The binder covered a largely helical, hydrophobic surface of an OsmC family peroxiredoxin, bordered by an exposed strand and a few polar and charged side chains. The binder itself was a three-helix miniprotein of 63 residues.

Target sequence: MADISRKASAHWQGDLRSGQGTVSTESGTLQGAQYSFKTRFEQGSGTNPEELLASAHAGCFTMQLSALLANHGHTVEDLRTEATCEMVKDGPGFKISTMRLVVRGKVGGSDQADFEEHVRQAADMCPMSRIMKGNVDITHEAILE

Starting binder: MSMSNDEMIIEAAIAMLLGMKAAAEGDEELAEQAIEAWSEATGGNEEYTQDFKDWLKTMMGEQ

Here is the predicted structure of the unmutated complex.
Amino acid sequence: MADISRKASAHWQGDLRSGQGTVSTESGTLQGAQYSFKTRFEQGSGTNPEELLASAHAGCFTMQLSALLANHGHTVEDLRTEATCEMVKDGPGFKISTMRLVVRGKVGGSDQADFEEHVRQAADMCPMSRIMKGNVDITHEAILE
Amino acid sequence: MSMSNDEMIIEAAIAMLLGMKAAAEGDEELAEQAIEAWSEATGGNEEYTQDFKDWLKTMMGEQ
């Protein structure tokens, strides 16, 4: 059990180029802040570093997943990712211990096993994941809807 | 630079958010700034920098 937890979420509809998405933070600094090739990502004011990390990881991962699925010929209708950043006591302070990614997808042409494999690949390939490995335990759960 | 792993990861997250914004807006100048910020945050690690460049290239719609 973590001593402190922070959450953020990302939602993506469509493929990478024609799709659009939002990112939201638990503090409400980002509330469905849109991001796409055609819309601006609005930055909120006043958030904490761990919430920003969870937002960045959720976004990075979800965009990577969308690209992988589309590249393999799947139709990405909807991806919703929740990233939970957990911290544990480390001496007089805290350190980041775990990032949990739970993604729910509506993906044409896929089945649960295929979706799980793409989620695993996206979690391995995402630049945020690559710099975190060795210091932060990253877990992922894939739910095809 | 004398940052802990947690500090590096947090600074890199800020650069990632800039990259996401650059991709969403098609802002190539911001993309270059995000790459620089990412490289600085990750200590100039060549593999991590290339990972970010590849990701950003894909998200920016470049071949």

All structures and changes in binding described here were predicted, not measured. Each variant was built on, and compared with, the best design so far, called the incumbent.

## Variant 1: position 9

Tyrosine went in place of binder Ile9, which lay in helix 1 against target Leu53 and Met132. The predicted interaction gained strength over the starting design, and the swap was kept. Tyr9 retained both contacts, reached target Ile131 and Val136, and hydrogen-bonded to target Asn135. Binder Asn5 lost its hold on that asparagine, and binder Ala13 left target Met128. Better coverage of the hydrophobic patch probably outweighed these losses.

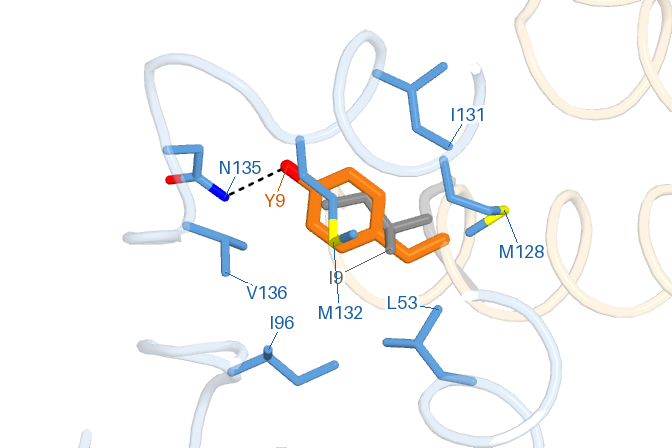
Tyrosine (orange) in place of Ile9 (gray), with target residues in blue, including Leu53, Ile131, Met132 and Asn135. The close-ups each come from a single predicted structure, whose polar contacts are dashed; the discussion ignores those that don't recur across predictions.

## Variant 2: position 52

Leucine replaced binder Phe52, a helix 3 residue that only grazed target Pro127. With this swap, modelled binding was enhanced, and Leu52 joined the incumbent. The leucine was just as peripheral, but binder Asp51 now rested against that proline. The smaller side chain may have let helix 3 settle more snugly.

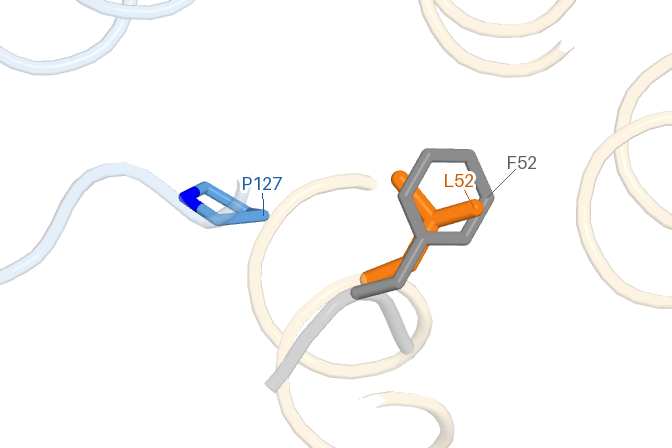
Leucine in place of Phe52, with target Pro127.

## Variant 3: position 6

Asparagine went in place of binder Asp6, which touched target Lys95 and Ile96 and hydrogen-bonded to the latter's backbone. The variant was predicted to keep the incumbent's affinity and was not adopted. Asn6 bonded to the backbone of both target Phe94 and Ile96 but left Lys95, while binder Met20 lost target Tyr35. Gains and losses perhaps cancelled.

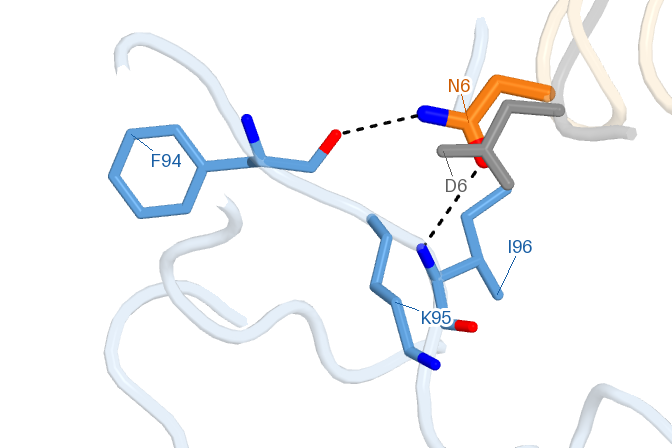
Asparagine in place of Asp6, with target Phe94, Lys95 and Ile96.

## Variant 4: positions 9 and 17

Alanines replaced binder Tyr9, which covered the patch around target Ile131, and binder Leu17, which touched target Phe37, Phe41 and Ala56. Here the swaps sharply lowered computed binding and were discarded. Ala9 reached only target Leu53, and Ala17 held no lasting contact. The binder shifted, its Asp6 trading the target strand for a salt bridge to target Arg40. Lost hydrophobic bulk was the likely cause, though neither swap was tested alone.

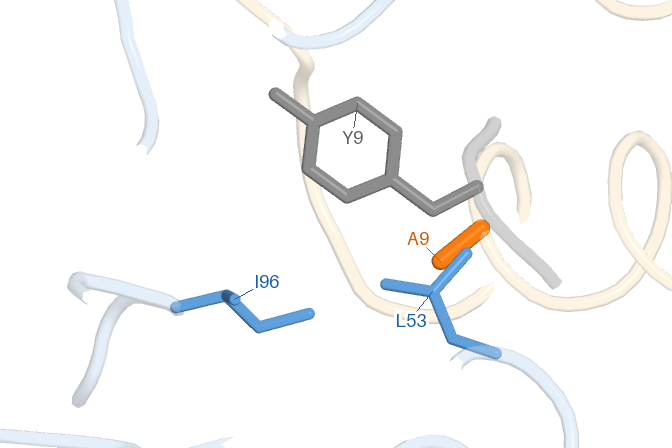
Alanine in place of Tyr9, with target Leu53 and Ile96 and the old binder overlaid on the new pose.

## Variant 5: position 51

Lysine went in place of binder Asp51, which lay against target Pro127 and formed a salt bridge with target Arg130. Binding was expected to be poorer, so aspartate stayed. Lys51 touched both residues, and binder Tyr48 also met the arginine, but the bridge was gone. Replacing an attractive pair with two positive charges plausibly explained the loss.

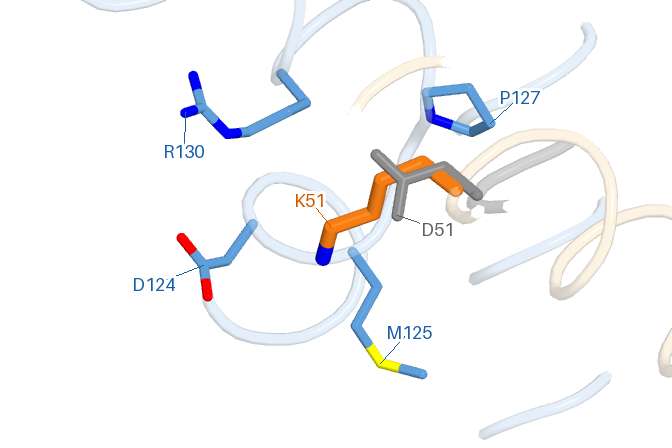
Lysine in place of Asp51, with target Asp124, Met125, Pro127 and Arg130.

## Variant 6: position 33

Glutamate replaced binder Gln33, a helix 2 residue with no stable contact with the target. The modelled interaction kept the strength of the incumbent, which stood. Glu33 also stayed clear, presumably too distant for its charge to matter.

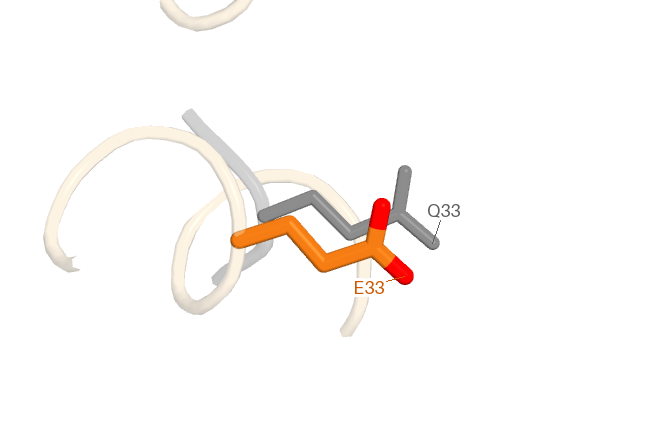
Glutamate in place of Gln33, with no target residue near enough to draw.

## Variant 7: positions 15 and 55

Methionine went in place of binder Ala15, and isoleucine in place of Trp55. The alanine had no regular target partner, whereas the tryptophan touched target Cys60, Met63, Gln64 and Pro127 and hydrogen-bonded to the Cys60 backbone. With both swaps, predicted binding was greatly reduced, and neither was kept. The binder could not be placed reliably, leaving its contacts unknown. Losing the broad indole ring was a plausible cause, but Met15 might also have crowded the binder's fold.

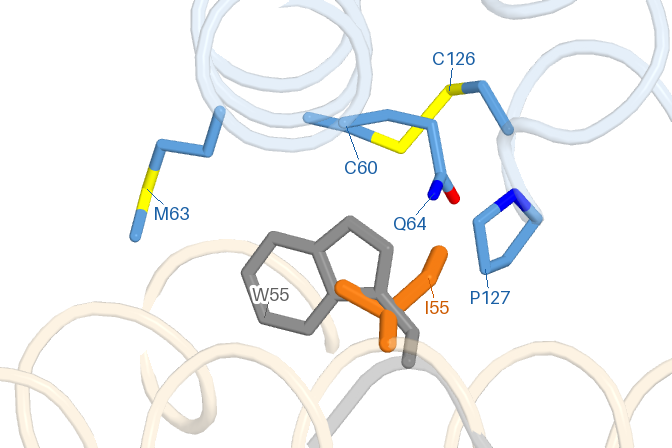
Isoleucine in place of Trp55, overlaid on the earlier pose near target Cys60, Met63, Gln64 and Pro127.

## Variant 8: positions 12 and 20

Glycine replaced binder Ala12, which brushed target Met128 and Ile131, and phenylalanine replaced binder Met20, which rested on target Tyr35, Gly59 and Met63. The variant was predicted to lose a great deal of affinity and was dropped. No trustworthy bound arrangement emerged. Glycine can loosen a helix, and a rigid ring may not fit where flexible methionine did, so either swap could have been responsible.

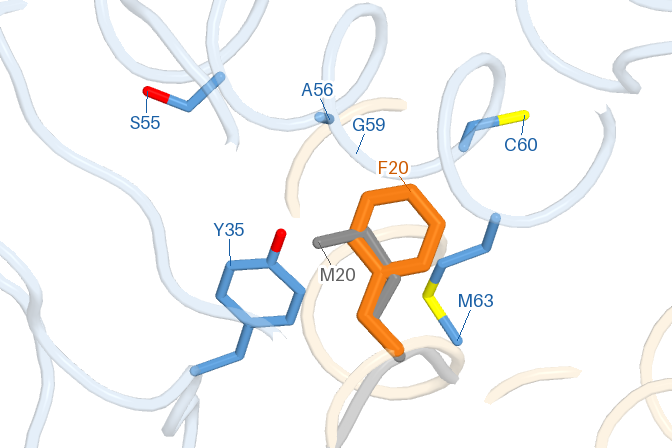
Phenylalanine in place of Met20, overlaid on the earlier pose near target Tyr35, Gly59 and Met63.

## Variant 9: position 18

Isoleucine went in place of binder Leu18, which sat in helix 1 without consistently touching the target. Here the swap kept computed binding steady, and leucine remained. Ile18 found no partner either, as might be expected of a conservative change off the contact face.

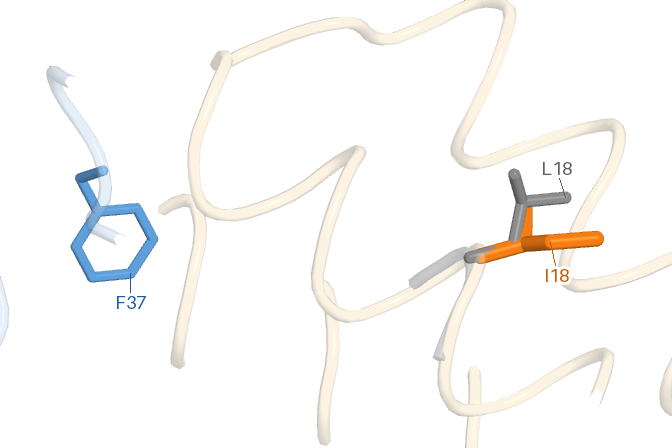
Isoleucine in place of Leu18, with target Phe37.

## Variant 10: position 6

Phenylalanine replaced binder Asp6, the partner of target Lys95 and Ile96. Binding was expected to be comparable, and the incumbent stood. Phe6 gave up the backbone hydrogen bond and lay against target Pro49, Met87 and Ile96. Hydrophobic contact apparently compensated for the polar one.

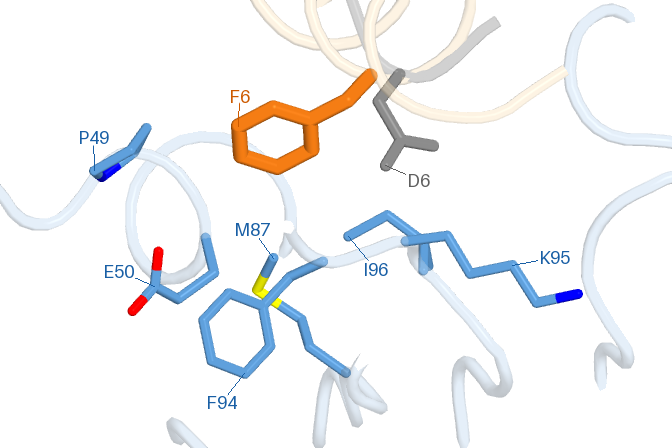
Phenylalanine in place of Asp6, with target residues including Pro49, Met87 and Ile96.

## Variant 11: position 9

Leucine went in place of binder Tyr9, which touched target Leu53, Ile131, Met132 and Val136 and bonded to Asn135. The predicted interaction matched the incumbent's strength, so tyrosine stayed. Leu9 kept the first three contacts, and binder Asn5 recovered its hydrogen bond to target Asn135. An aromatic ring thus seemed unnecessary. Both leucine and tyrosine reached target Ile131, which may have been their advantage over the original isoleucine.

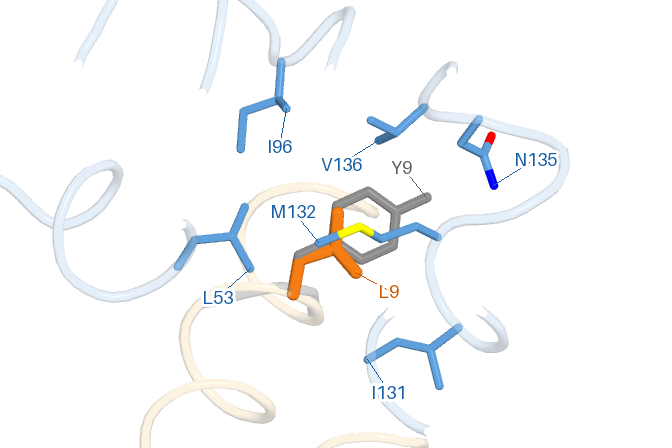
Leucine in place of Tyr9, with target residues including Leu53, Ile131, Met132 and Asn135.

## Variant 12: positions 6 and 11

Asparagine again replaced binder Asp6 beside the target strand, while alanine replaced binder Glu11, which had no lasting target contact. With the pair applied, modelled binding was enhanced, and both swaps entered the incumbent. As in variant 3, Asn6 bonded to the backbone of target Phe94 and Ile96, and binder Met20 left target Tyr35. Since asparagine alone had been neutral, Ala11 appeared to matter, by itself or in combination. It gained no contact that could explain this, though alanine may have steadied helix 1.

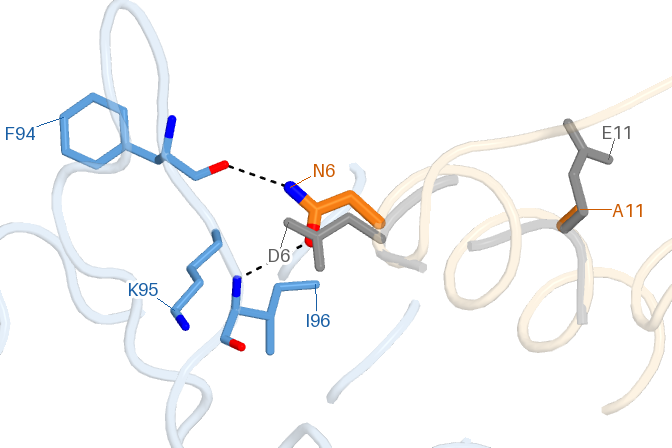
Asparagine in place of Asp6 and alanine in place of Glu11, with target Phe94, Lys95 and Ile96.

## Variant 13: positions 25 and 61

Isoleucine went in place of binder Glu25, which skimmed target Phe37 and Lys38, and lysine in place of binder Gly61, a loop residue just reaching target Arg17. The variant was predicted to lose affinity and was set aside. Ile25 made no firm contact, and Lys61 only grazed the arginine. Both swaps made the binder less negative near positive target residues, a possible cost that these faint contacts could not establish.

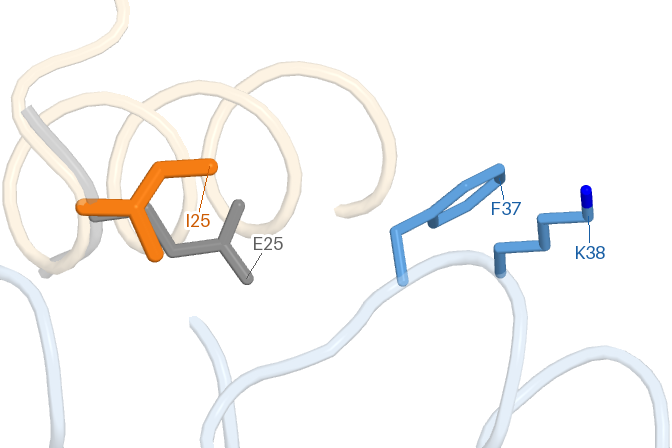
Isoleucine in place of Glu25, with target Phe37 and Lys38.

## Variant 14: position 21

Isoleucine replaced binder Lys21, a helix 1 residue without a steady target partner. Here the swap lowered computed binding and was rejected. Ile21 had no partner either, so the contacts did not explain the result. Its branching close to the backbone may have suited the helix less well.

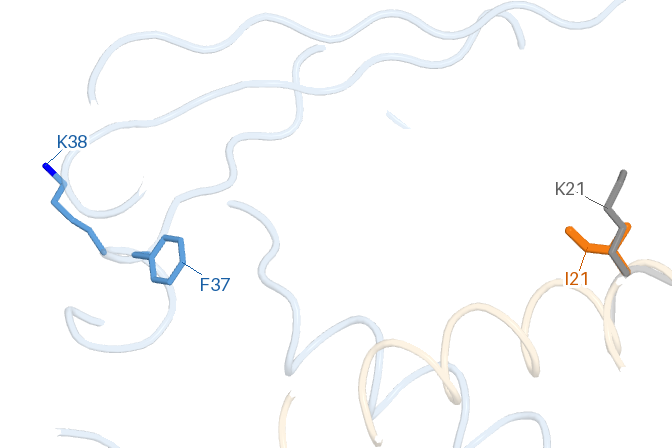
Isoleucine in place of Lys21, with target Phe37 and Lys38.

## Variant 15: position 13

Methionine went in place of binder Ala13, which faced target Leu53 from the middle of helix 1. Binding was expected to be far poorer, and alanine stayed. Met13 touched target Leu52, Leu53 and Ala56, but the binder moved and its Met16 lost target Ala56. The longer side chain probably wedged apart a close fit, despite making more contacts itself.

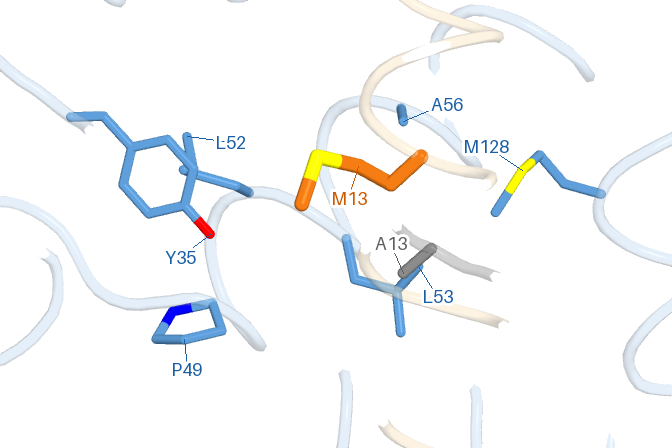
Methionine in place of Ala13, with target residues including Leu52, Leu53 and Ala56.

## Variant 16: positions 6 and 21

Aspartate returned in place of binder Asn6, which bonded to the backbone of target Phe94 and Ile96, and glutamate replaced the unpartnered binder Lys21. The modelled interaction kept the incumbent's strength, and neither swap was adopted. Asp6 held only target Ile96, and Glu21 made no stable contact. Unless the swaps offset each other, neither the extra hydrogen bond nor the positive charge seemed essential.

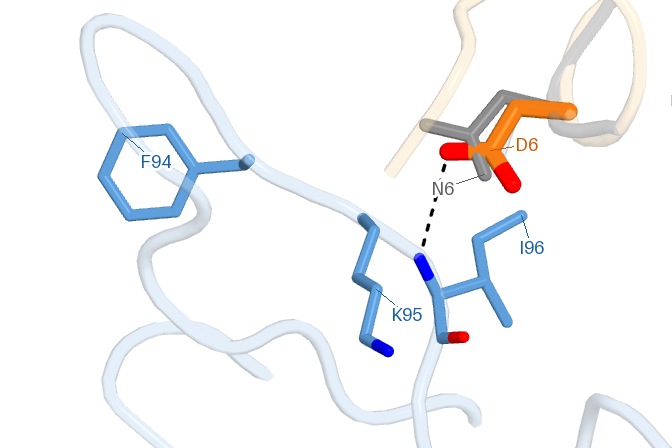
Aspartate in place of Asn6, with target Phe94, Lys95 and Ile96.

## Variant 17: positions 47 and 52

Leucine replaced binder Glu47, which formed a salt bridge with target Arg130, and phenylalanine returned in place of binder Leu52, at the edge of target Pro127. With both applied, predicted binding was reduced, and the incumbent stood. Leu47 lost the bridge, and Phe52 only brushed the proline. Binder Asp51 left that proline, while binder Met20 regained target Tyr35. Phenylalanine had already fared worse than leucine at position 52, so the cost of the bridge itself remained uncertain.

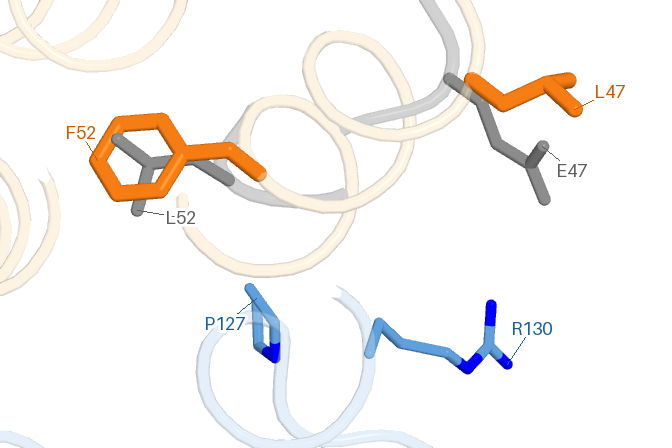
Leucine in place of Glu47 and phenylalanine in place of Leu52, with target Pro127 and Arg130.

## Variant 18: position 55

Valine went in place of binder Trp55, which spanned target Cys60, Met63, Gln64 and Pro127. The variant was predicted to lose much of its affinity and was discarded. Val55 reached only the proline and lacked the hydrogen bond to the target backbone, although binder Tyr48 picked up target Arg130. This single swap suggested that the tryptophan's reach, its hydrogen bond or both anchored helix 3.

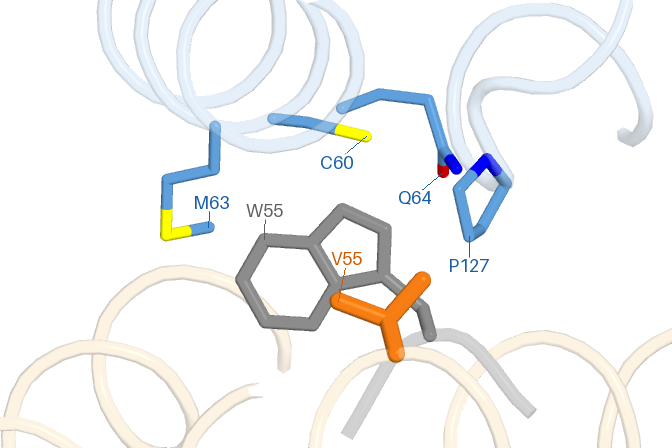
Valine in place of Trp55, with target Cys60, Met63, Gln64 and Pro127.

## The resulting design

The best design was variant 12, predicted to bind far better than the start. It carried asparagine in place of Asp6, tyrosine in place of Ile9, alanine in place of Glu11 and leucine in place of Phe52.

Final binder: MSMSNNEMYIAAAIAMLLGMKAAAEGDEELAEQAIEAWSEATGGNEEYTQDLKDWLKTMMGEQ

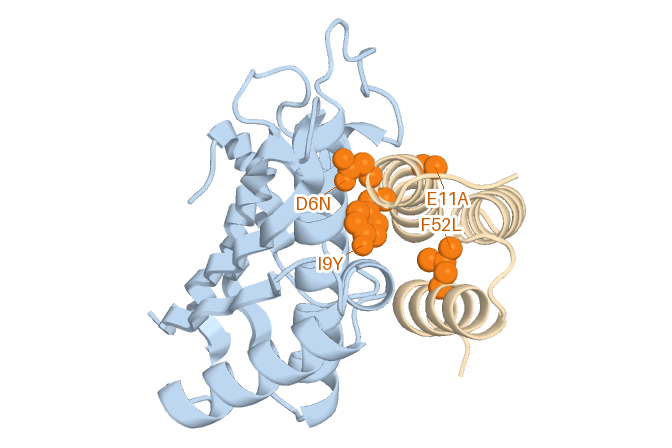
The final complex, with the target pale blue, the binder pale orange and side chains that differ from the start as orange spheres.

## What this target wanted

On binder helix 1, the predictions favored tyrosine or leucine at position 9, reaching target Leu53, Ile131 and Met132, and a small residue at position 13. Binder Met16, Leu17 and Met20 continued this hydrophobic face, though none was tested alone. Position 6 accepted either hydrogen bonding or hydrophobic contact at the target strand, and asparagine there did best alongside binder Ala11.

On helix 3, they favored tryptophan at position 55 beside target Cys60 and Pro127, leucine over phenylalanine at 52, and an acidic side chain at 51, and possibly 47, facing target Arg130. They argued against adding bulk at 13, shrinking 55, putting a positive charge at 51 or isoleucine at 21, and trimming both 9 and 17 to alanine.